Interviewer: How does a nanobody grip a surface where exposed aromatic rings and prolines lie right beside charged side chains? That is the problem posed by the PWWP domain of PWWP domain-containing protein 3 from Schizosaccharomyces pombe.

The target sequence is: NGEYVLAKMSSFPWWPARVASQKSIPTEVRERLKRNFRMDNGIFVQFLPSRDYAIISSSNVLPLTVD

The starting nanobody is: QLQLQESGPGLVKPSETLSLTCTVSGGSVISEYVLLSWIRQPPGKGLEWIGHIVDGEIKLYNPSLENRVTISVDTSKNQFSLKLSSVTAADTAVYYCARYRGSPLKGSYSEYRGQGTLVTVSS

Backbone model:
């Protein structure tokens, strides 16, 4: 099934994103995101359609299906 | 400027298909970095995302609705549409179309949402 999810940021609505493997993220970006994330339950995502990256707590991620 | 308007029947019988169209003016339904969405709000409840079209191409659906929902784009009319099959009273809601551009990161996104249209599922 798809790697697509809705991800919740604090003041934003649930937003579509794709789960991103760590090796698909440029090293500098990945390391910066890790430094700023304090919990063990982070999931790397790429927001859509902008395609920028974030780490999101797994409790703030919901699956989507792809047509 | 950019405006969205929902249209379609306000009353749908159970087991039938709910069909809505969103007409966009002042901007294109097909554009790079555009997210098109259908959202609904059942009476007394919060907003529920139904589905999205990413860059006019990738269609994403709420899993709780996946077997019943289809969204589509008609570029010649600058419209996008929702079909929700086999409706029940639980599908009664105010339905909204929306268009987003930008990113939720750093607060640099724009949202244009229609005024909403009530669809009642009733015999």
């Amino acid at each position: 099934n798809g790697e697509y999810v809705l991800a919740k940021m604090s003041s934003f609505p649930w937003w579509p994103a794709r789960v991103a493997s760590q090796k698909s993220i440029p090293t500098e970006v990945r390391e910066r995101l890790k430094r700023n994330f304090r919990m063990d339950n982070g999931i790397f995502v790429q927001f859509l359609p902008s395609r920028d990256y974030a780490i999101i707590s797994s409790s703030n991620v919901l699956p989507l299906t792809v047509d | 400027q950019l405006q969205l308007q929902e249209s379609g029947p306000g009353l749908v019988k159970p087991s039938e298909t709910l069909s809505l169209t969103c007409t966009v003016s002042g901007g294109s339904v097909i554009s790079e970095y555009v997210l098109l969405s259908w959202i609904r709000q059942p009476p007394g409840k919060g907003l529920e995302w139904i589905g999205h079209i990413v860059d006019g191409e990738i269609k994403l659906y709420n899993p709780s609705l996946e077997n019943r929902v289809t969204i589509s784009v008609d570029t010649s009319k600058n419209q996008f549409s929702l079909k929700l099959s086999s409706v029940t009273a639980a599908d009664t809601a105010v339905y909204y179309c929306a268009r987003y551009r930008g990113s939720p990161l750093k607060g640099s996104y724009s949202e244009y949402r229609g005024q909403g249209t009530l669809v009642t599922v009733s015999s």

Designer: It has to cover the greasy patches without leaving the charges buried and unpaired. Every structure and binding outcome here is a computed prediction, not a measurement. Numbering runs sequentially along each chain, without an antibody scheme.

Interviewer: The first mutant combines Y100M, S103Y and P104F in CDR3. What happens?

Designer: On the target, Trp15 meets the binder's Tyr100, Asp52 hydrogen-bonds to its Ser103, and Phe12, Trp15 and Phe47 surround its Pro104. Affinity is expected to stay about level, so the start remains the current lead. Met100 and Phe104 keep those aromatic partners, and Tyr103 leans on target Ser50 and Asp52. A backbone hydrogen bond from Phe104 to Asp52 may offset the one the serine made.

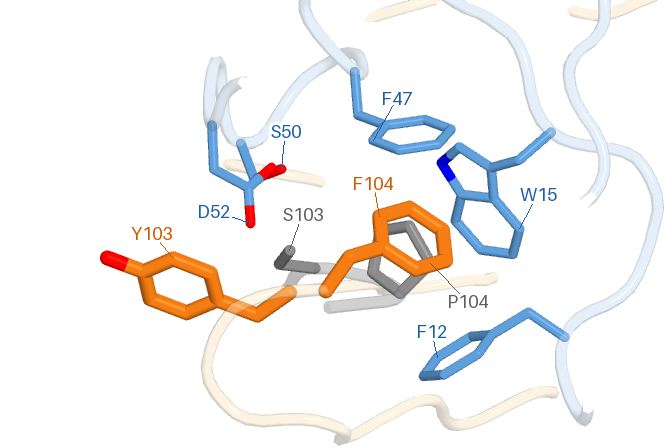
P104F and S103Y are shown near target Phe12, Trp15, Phe47 and Asp52, with old side chains gray, new ones orange and target residues blue. Dashes in these pictures mark polar contacts in a single prediction; the discussion ignores those that don't recur across predictions.

Interviewer: What about V34W, D55E and G102N, one in each CDR?

Designer: Val34 grazes target Pro49, Gly102 skims target Trp15, Pro49 and Ser50, and Asp55 forms a salt bridge with target Arg51. No real shift in affinity is expected, and the changes are dropped. Glu55 preserves the bridge, while Trp34 and Asn102 still only brush the target, so their extra bulk probably buries little.

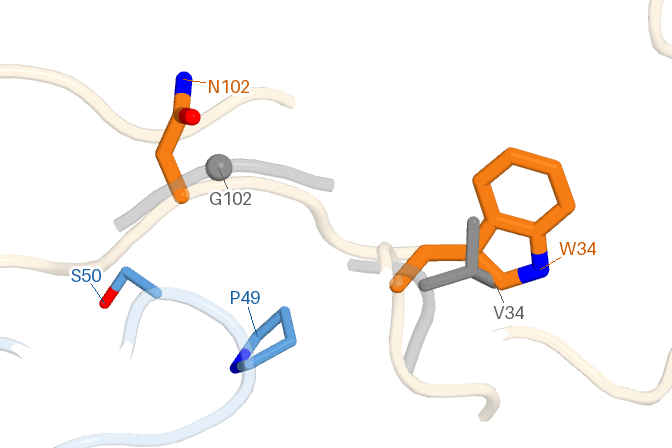
G102N and V34W are shown beside target Pro49 and Ser50.

Interviewer: And L35V with P104M?

Designer: Leu35, in CDR1, rests against target Trp15, Pro16 and Pro49, while Pro104 sits in the aromatic cluster. This pair is expected to reduce affinity and is not kept. Met104 adds target Met9, but both Val35 and the binder's Tyr109 lose target Trp15. Poorer coverage of that ring may be the cost, though either change could be responsible.

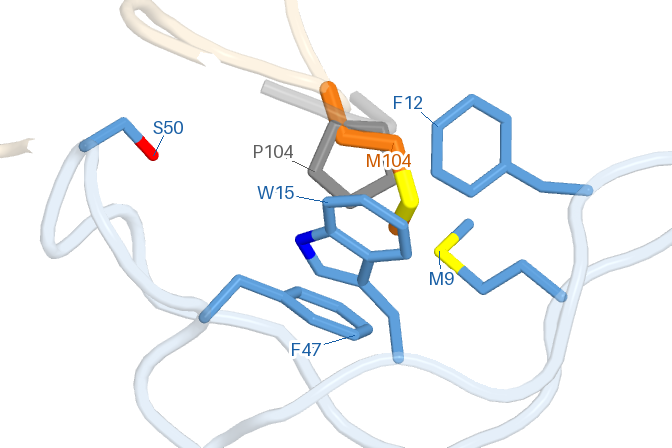
P104M is shown among target Met9, Phe12, Trp15 and Phe47.

Interviewer: How does K59N with L105H fare?

Designer: Lys59, in CDR2, hydrogen-bonds backbone to backbone with target Asp67. Leu105, in CDR3, lies against target Met9, Phe47, Asp52 and Ala54. The mutant is expected to enhance affinity and becomes the current lead. Asn59 retains the backbone bond, and His105 keeps Phe47 and Asp52. A polar ring may suit the neighboring acid better than leucine does, but the two changes are not separated.

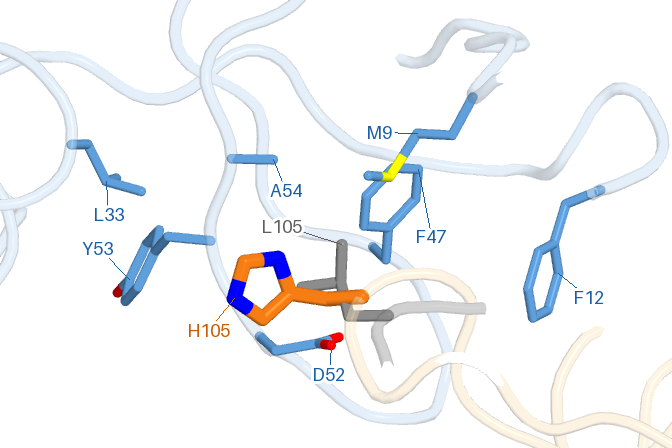
L105H is shown with target Met9, Phe47, Asp52 and Ala54.

Interviewer: What does S103I do on that background?

Designer: It replaces the serine that hydrogen-bonds to target Asp52. Expected affinity is essentially unchanged, so Ser103 stays. Ile103 rests on target Ser50 and Asp52, and the backbone of binder His105 now bonds to that aspartate, which plausibly makes up for the missing hydroxyl.

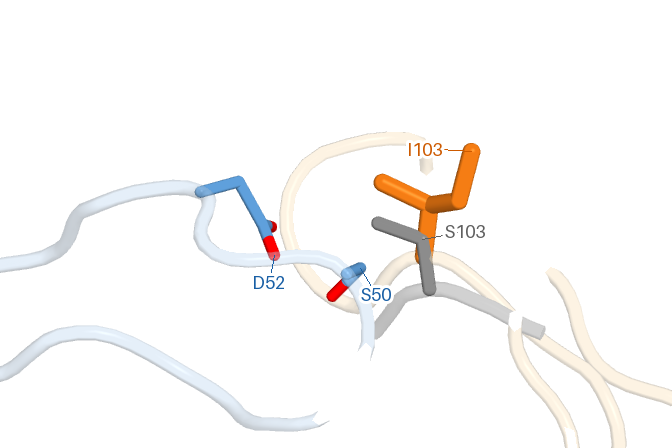
S103I is shown next to target Ser50 and Asp52.

Interviewer: Suppose the changes are L35Y and N59K?

Designer: In the current lead, Leu35 touches target Trp15 and Pro16, and Asn59 holds the backbone bond to target Asp67. Affinity is expected to hold steady, and neither change is adopted. Tyr35 also reaches target Pro49, while Lys59 keeps the bond and lies against Asp67. However, binder Tyr33 loses Pro49 and binder His52 loses Pro16, so contact may simply be redistributed.

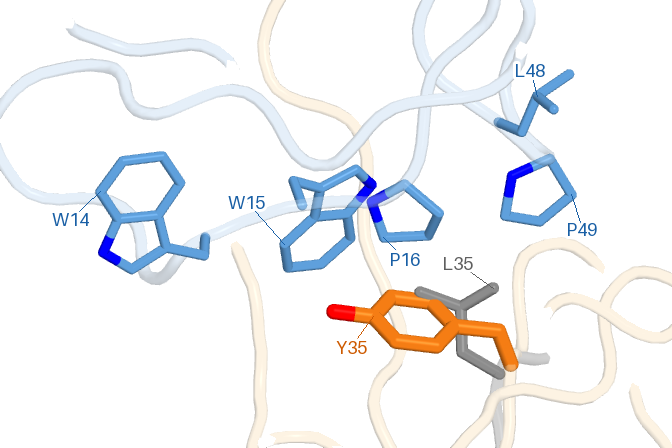
L35Y is shown with target Trp15, Pro16 and Pro49.

Interviewer: What of L60T alone?

Designer: Leu60, in CDR2, nestles among target Tyr4, Leu64 and Val66. Threonine there is expected to reduce affinity, so leucine stays. Thr60 reaches only Tyr4, and the nanobody shifts on the target. A short, polar side chain probably cannot fill this hydrophobic patch, which seems to help position the binder.

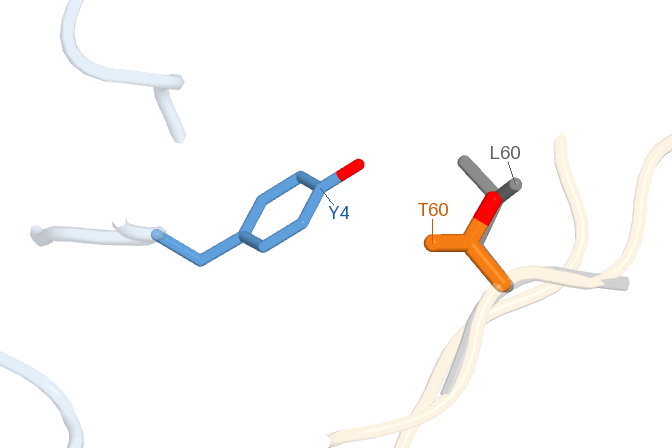
L60T is shown near target Tyr4, with the old binder laid onto the new pose.

Interviewer: How about N59D, Y61I and G107F?

Designer: Asn59 has its backbone bond to target Asp67. Tyr61, also in CDR2, touches and hydrogen-bonds to that aspartate, and pairs its backbone with target Thr65. Gly107, in CDR3, just brushes target Phe12. Together the changes are expected to reduce affinity, and the current lead stands. Both backbone bonds survive and Phe107 meets Phe12, but Ile61 loses the hydrogen bond to Asp67. That loss, or repulsion between the new Asp59 and the target's acid, could be to blame.

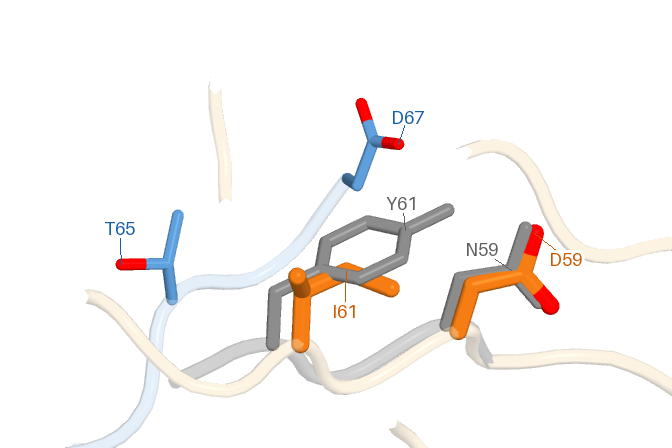
Y61I and N59D are shown beside target Thr65 and Asp67.

Interviewer: And D55F, P104V and G107Y together?

Designer: Here Asp55 lies against target Pro49, Pro104 occupies the aromatic cluster, and Gly107 is at the edge of target Phe12. A reduction in affinity is expected, so none carries forward. Phe55 meets target Arg51 and Tyr107 hydrogen-bonds to target Ser11, but Val104 misses target Phe47. The binder also moves, taking its Leu60 off target Val66. The new contacts apparently fail to repay the disturbed hydrophobic fit.

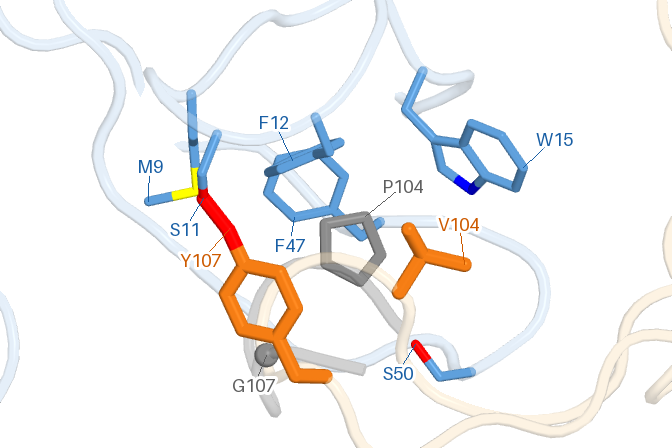
P104V and G107Y are shown with target Ser11, Phe12, Trp15 and Phe47.

Interviewer: What follows from Y33L, V34I and G102F?

Designer: In CDR1, Tyr33 rests on target Pro49 and Val34 grazes it, while Gly102 in CDR3 skims target Trp15 and Ser50. This mutant is expected to reduce affinity greatly and is discarded. It has no reliably predicted bound arrangement, so contacts cannot explain the result. Phenylalanine might crowd the loop, although asparagine was tolerated there in another combination.

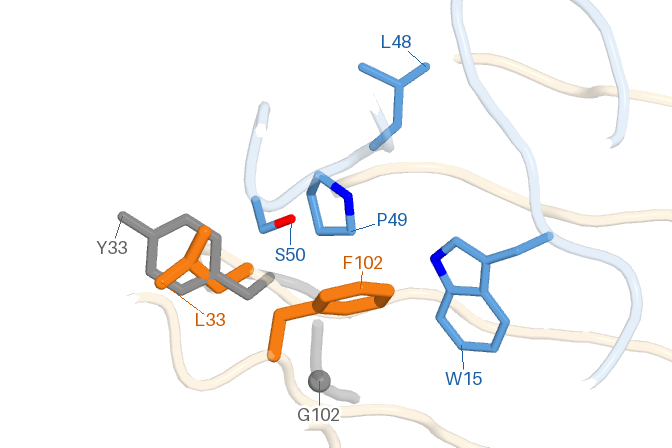
G102F and Y33L are shown with target Trp15, Leu48, Pro49 and Ser50.

Interviewer: What does P104Y do by itself?

Designer: The proline touches target Phe12, Trp15 and Phe47. Tyrosine is expected to reduce affinity slightly, so Pro104 remains. Tyr104 gains target Met9 and a backbone hydrogen bond to target Asp52, but gives up Trp15. Proline's compact, rigid ring may simply fit this cluster a little better.

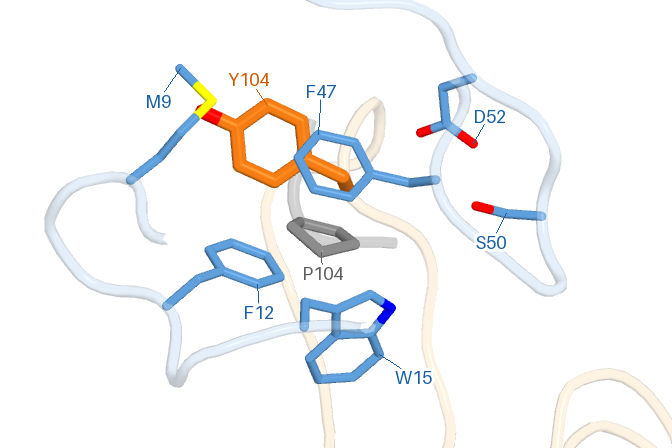
P104Y is shown among target Met9, Phe12, Trp15, Phe47 and Asp52.

Interviewer: What if L35Y and N59K come with S103R?

Designer: Leu35 contacts target Trp15 and Pro16, Asn59 bonds to the backbone of target Asp67, and Ser103 bonds to target Asp52. Enhanced affinity is expected, and all three changes enter the current lead. Tyr35 adds target Pro49, Lys59 keeps the backbone bond, and Arg103 lies along target Ser50. Since the other two changes were neutral as a pair, arginine appears to make the difference in this setting, perhaps by bringing positive charge near Asp52.

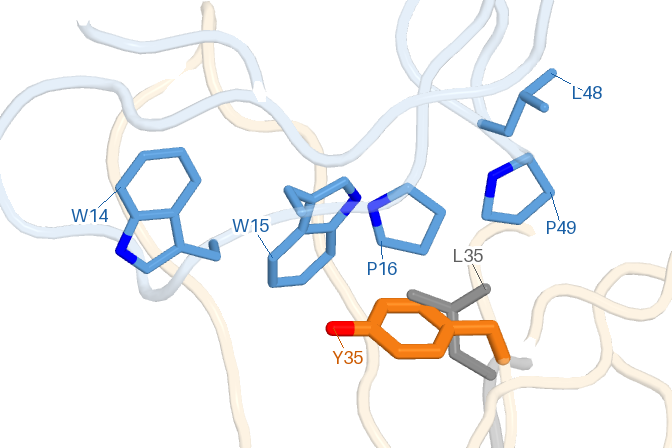
L35Y is shown against target Trp15, Pro16, Leu48 and Pro49.

Interviewer: And H105G?

Designer: His105 now leans only on target Asp52. Removing its side chain is expected to enhance affinity, making this mutant the current lead. Gly105 hardly reaches target Met9 and Phe12, but the binder's Lys106 settles against Asp52, and its Arg103 forms a salt bridge with that acid in this design. Glycine probably gives the loop room or flexibility to bring its positive charges close.

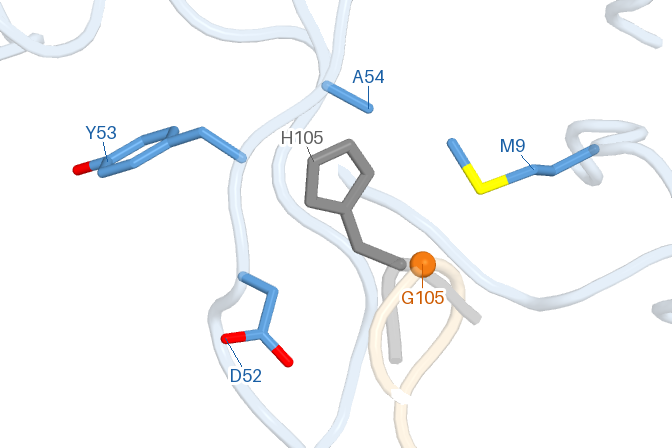
H105G is shown near target Met9, Asp52, Tyr53 and Ala54.

Interviewer: How do Y35L, I58L and G105V compare?

Designer: Tyr35 covers target Trp15, Pro16 and Pro49, Ile58 in CDR2 touches target Tyr4, and Gly105 makes only glancing contact. Affinity is expected to be sharply reduced, so the current lead is retained. Both leucines keep their predecessors' partners and Val105 meets target Phe47 and Asp52, but binder Asp55 loses its salt bridge to target Arg51. That loss, or a greasy side chain beside Asp52, may contribute, though no single change can be blamed.

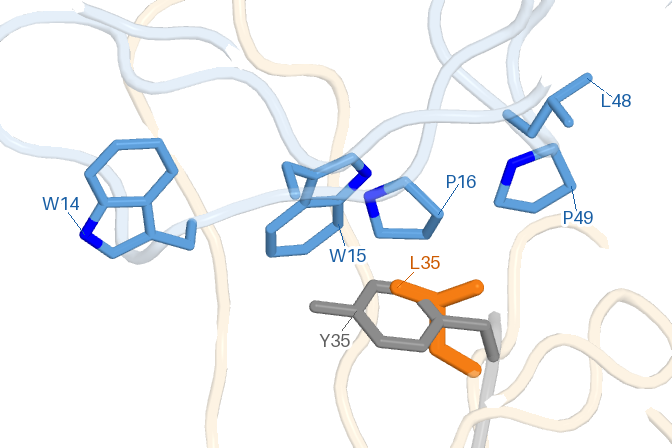
Y35L is shown with target Trp15, Pro16 and Pro49.

Interviewer: What about Y35L with R103H?

Designer: Tyr35 has those same partners, while Arg103 touches target Ser50 and pairs with target Asp52. The combination is expected to reduce affinity by a wide margin and is set aside. Leu35 misses target Pro49, and His103, probably mostly uncharged, keeps Ser50 without the salt bridge. Both Y35L mutants fare badly, which suggests tyrosine matters in this background, but neither isolates it.

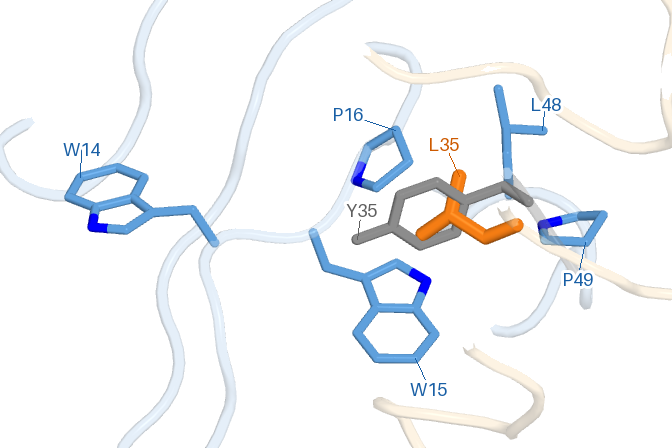
Y35L is shown beside target Trp14, Trp15, Pro16, Leu48 and Pro49.

Interviewer: Which design comes out best overall?

Designer: The one that differs from the start by L35Y, S103R and L105G, a combination expected to enhance affinity greatly. Its interface is predicted with confidence.

Its sequence is: QLQLQESGPGLVKPSETLSLTCTVSGGSVISEYVYLSWIRQPPGKGLEWIGHIVDGEIKLYNPSLENRVTISVDTSKNQFSLKLSSVTAADTAVYYCARYRGRPGKGSYSEYRGQGTLVTVSS

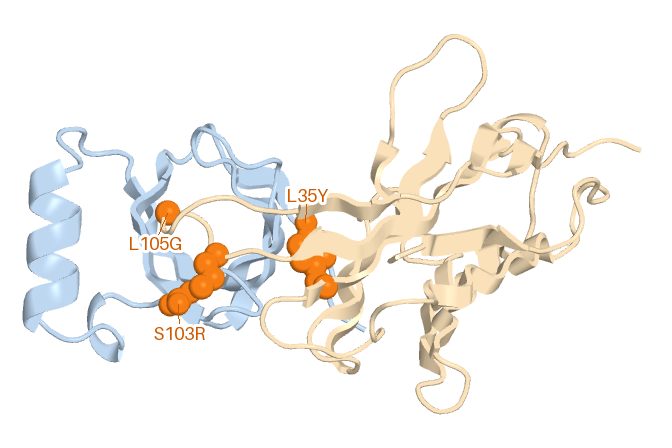
The whole final complex is shown with the target pale blue, the binder pale orange and the side chains that differ from the start as orange spheres.

Interviewer: So what does this target want from a binder?

Designer: The predictions favor covering two hydrophobic patches. Binder Leu60 fills the one at target Tyr4, Leu64 and Val66, beside the backbone hydrogen bonds from binder positions 59 and 61. A compact Pro104, with Tyr100 and Tyr109, covers the target's aromatic cluster, while Tyr35 spans target Trp15, Pro16 and Pro49.

They also favor complementary charge: an acid at 55 for target Arg51, and Arg103 and Lys106 for target Asp52, with glycine at 105 leaving room. They argue against a short polar residue at 60 and, mildly, tyrosine at 104. Less certainly, because these changes came in groups, they discourage shrinking residue 35, greasy bulk at 102 or 105, and placing an acid at 59 while removing Tyr61.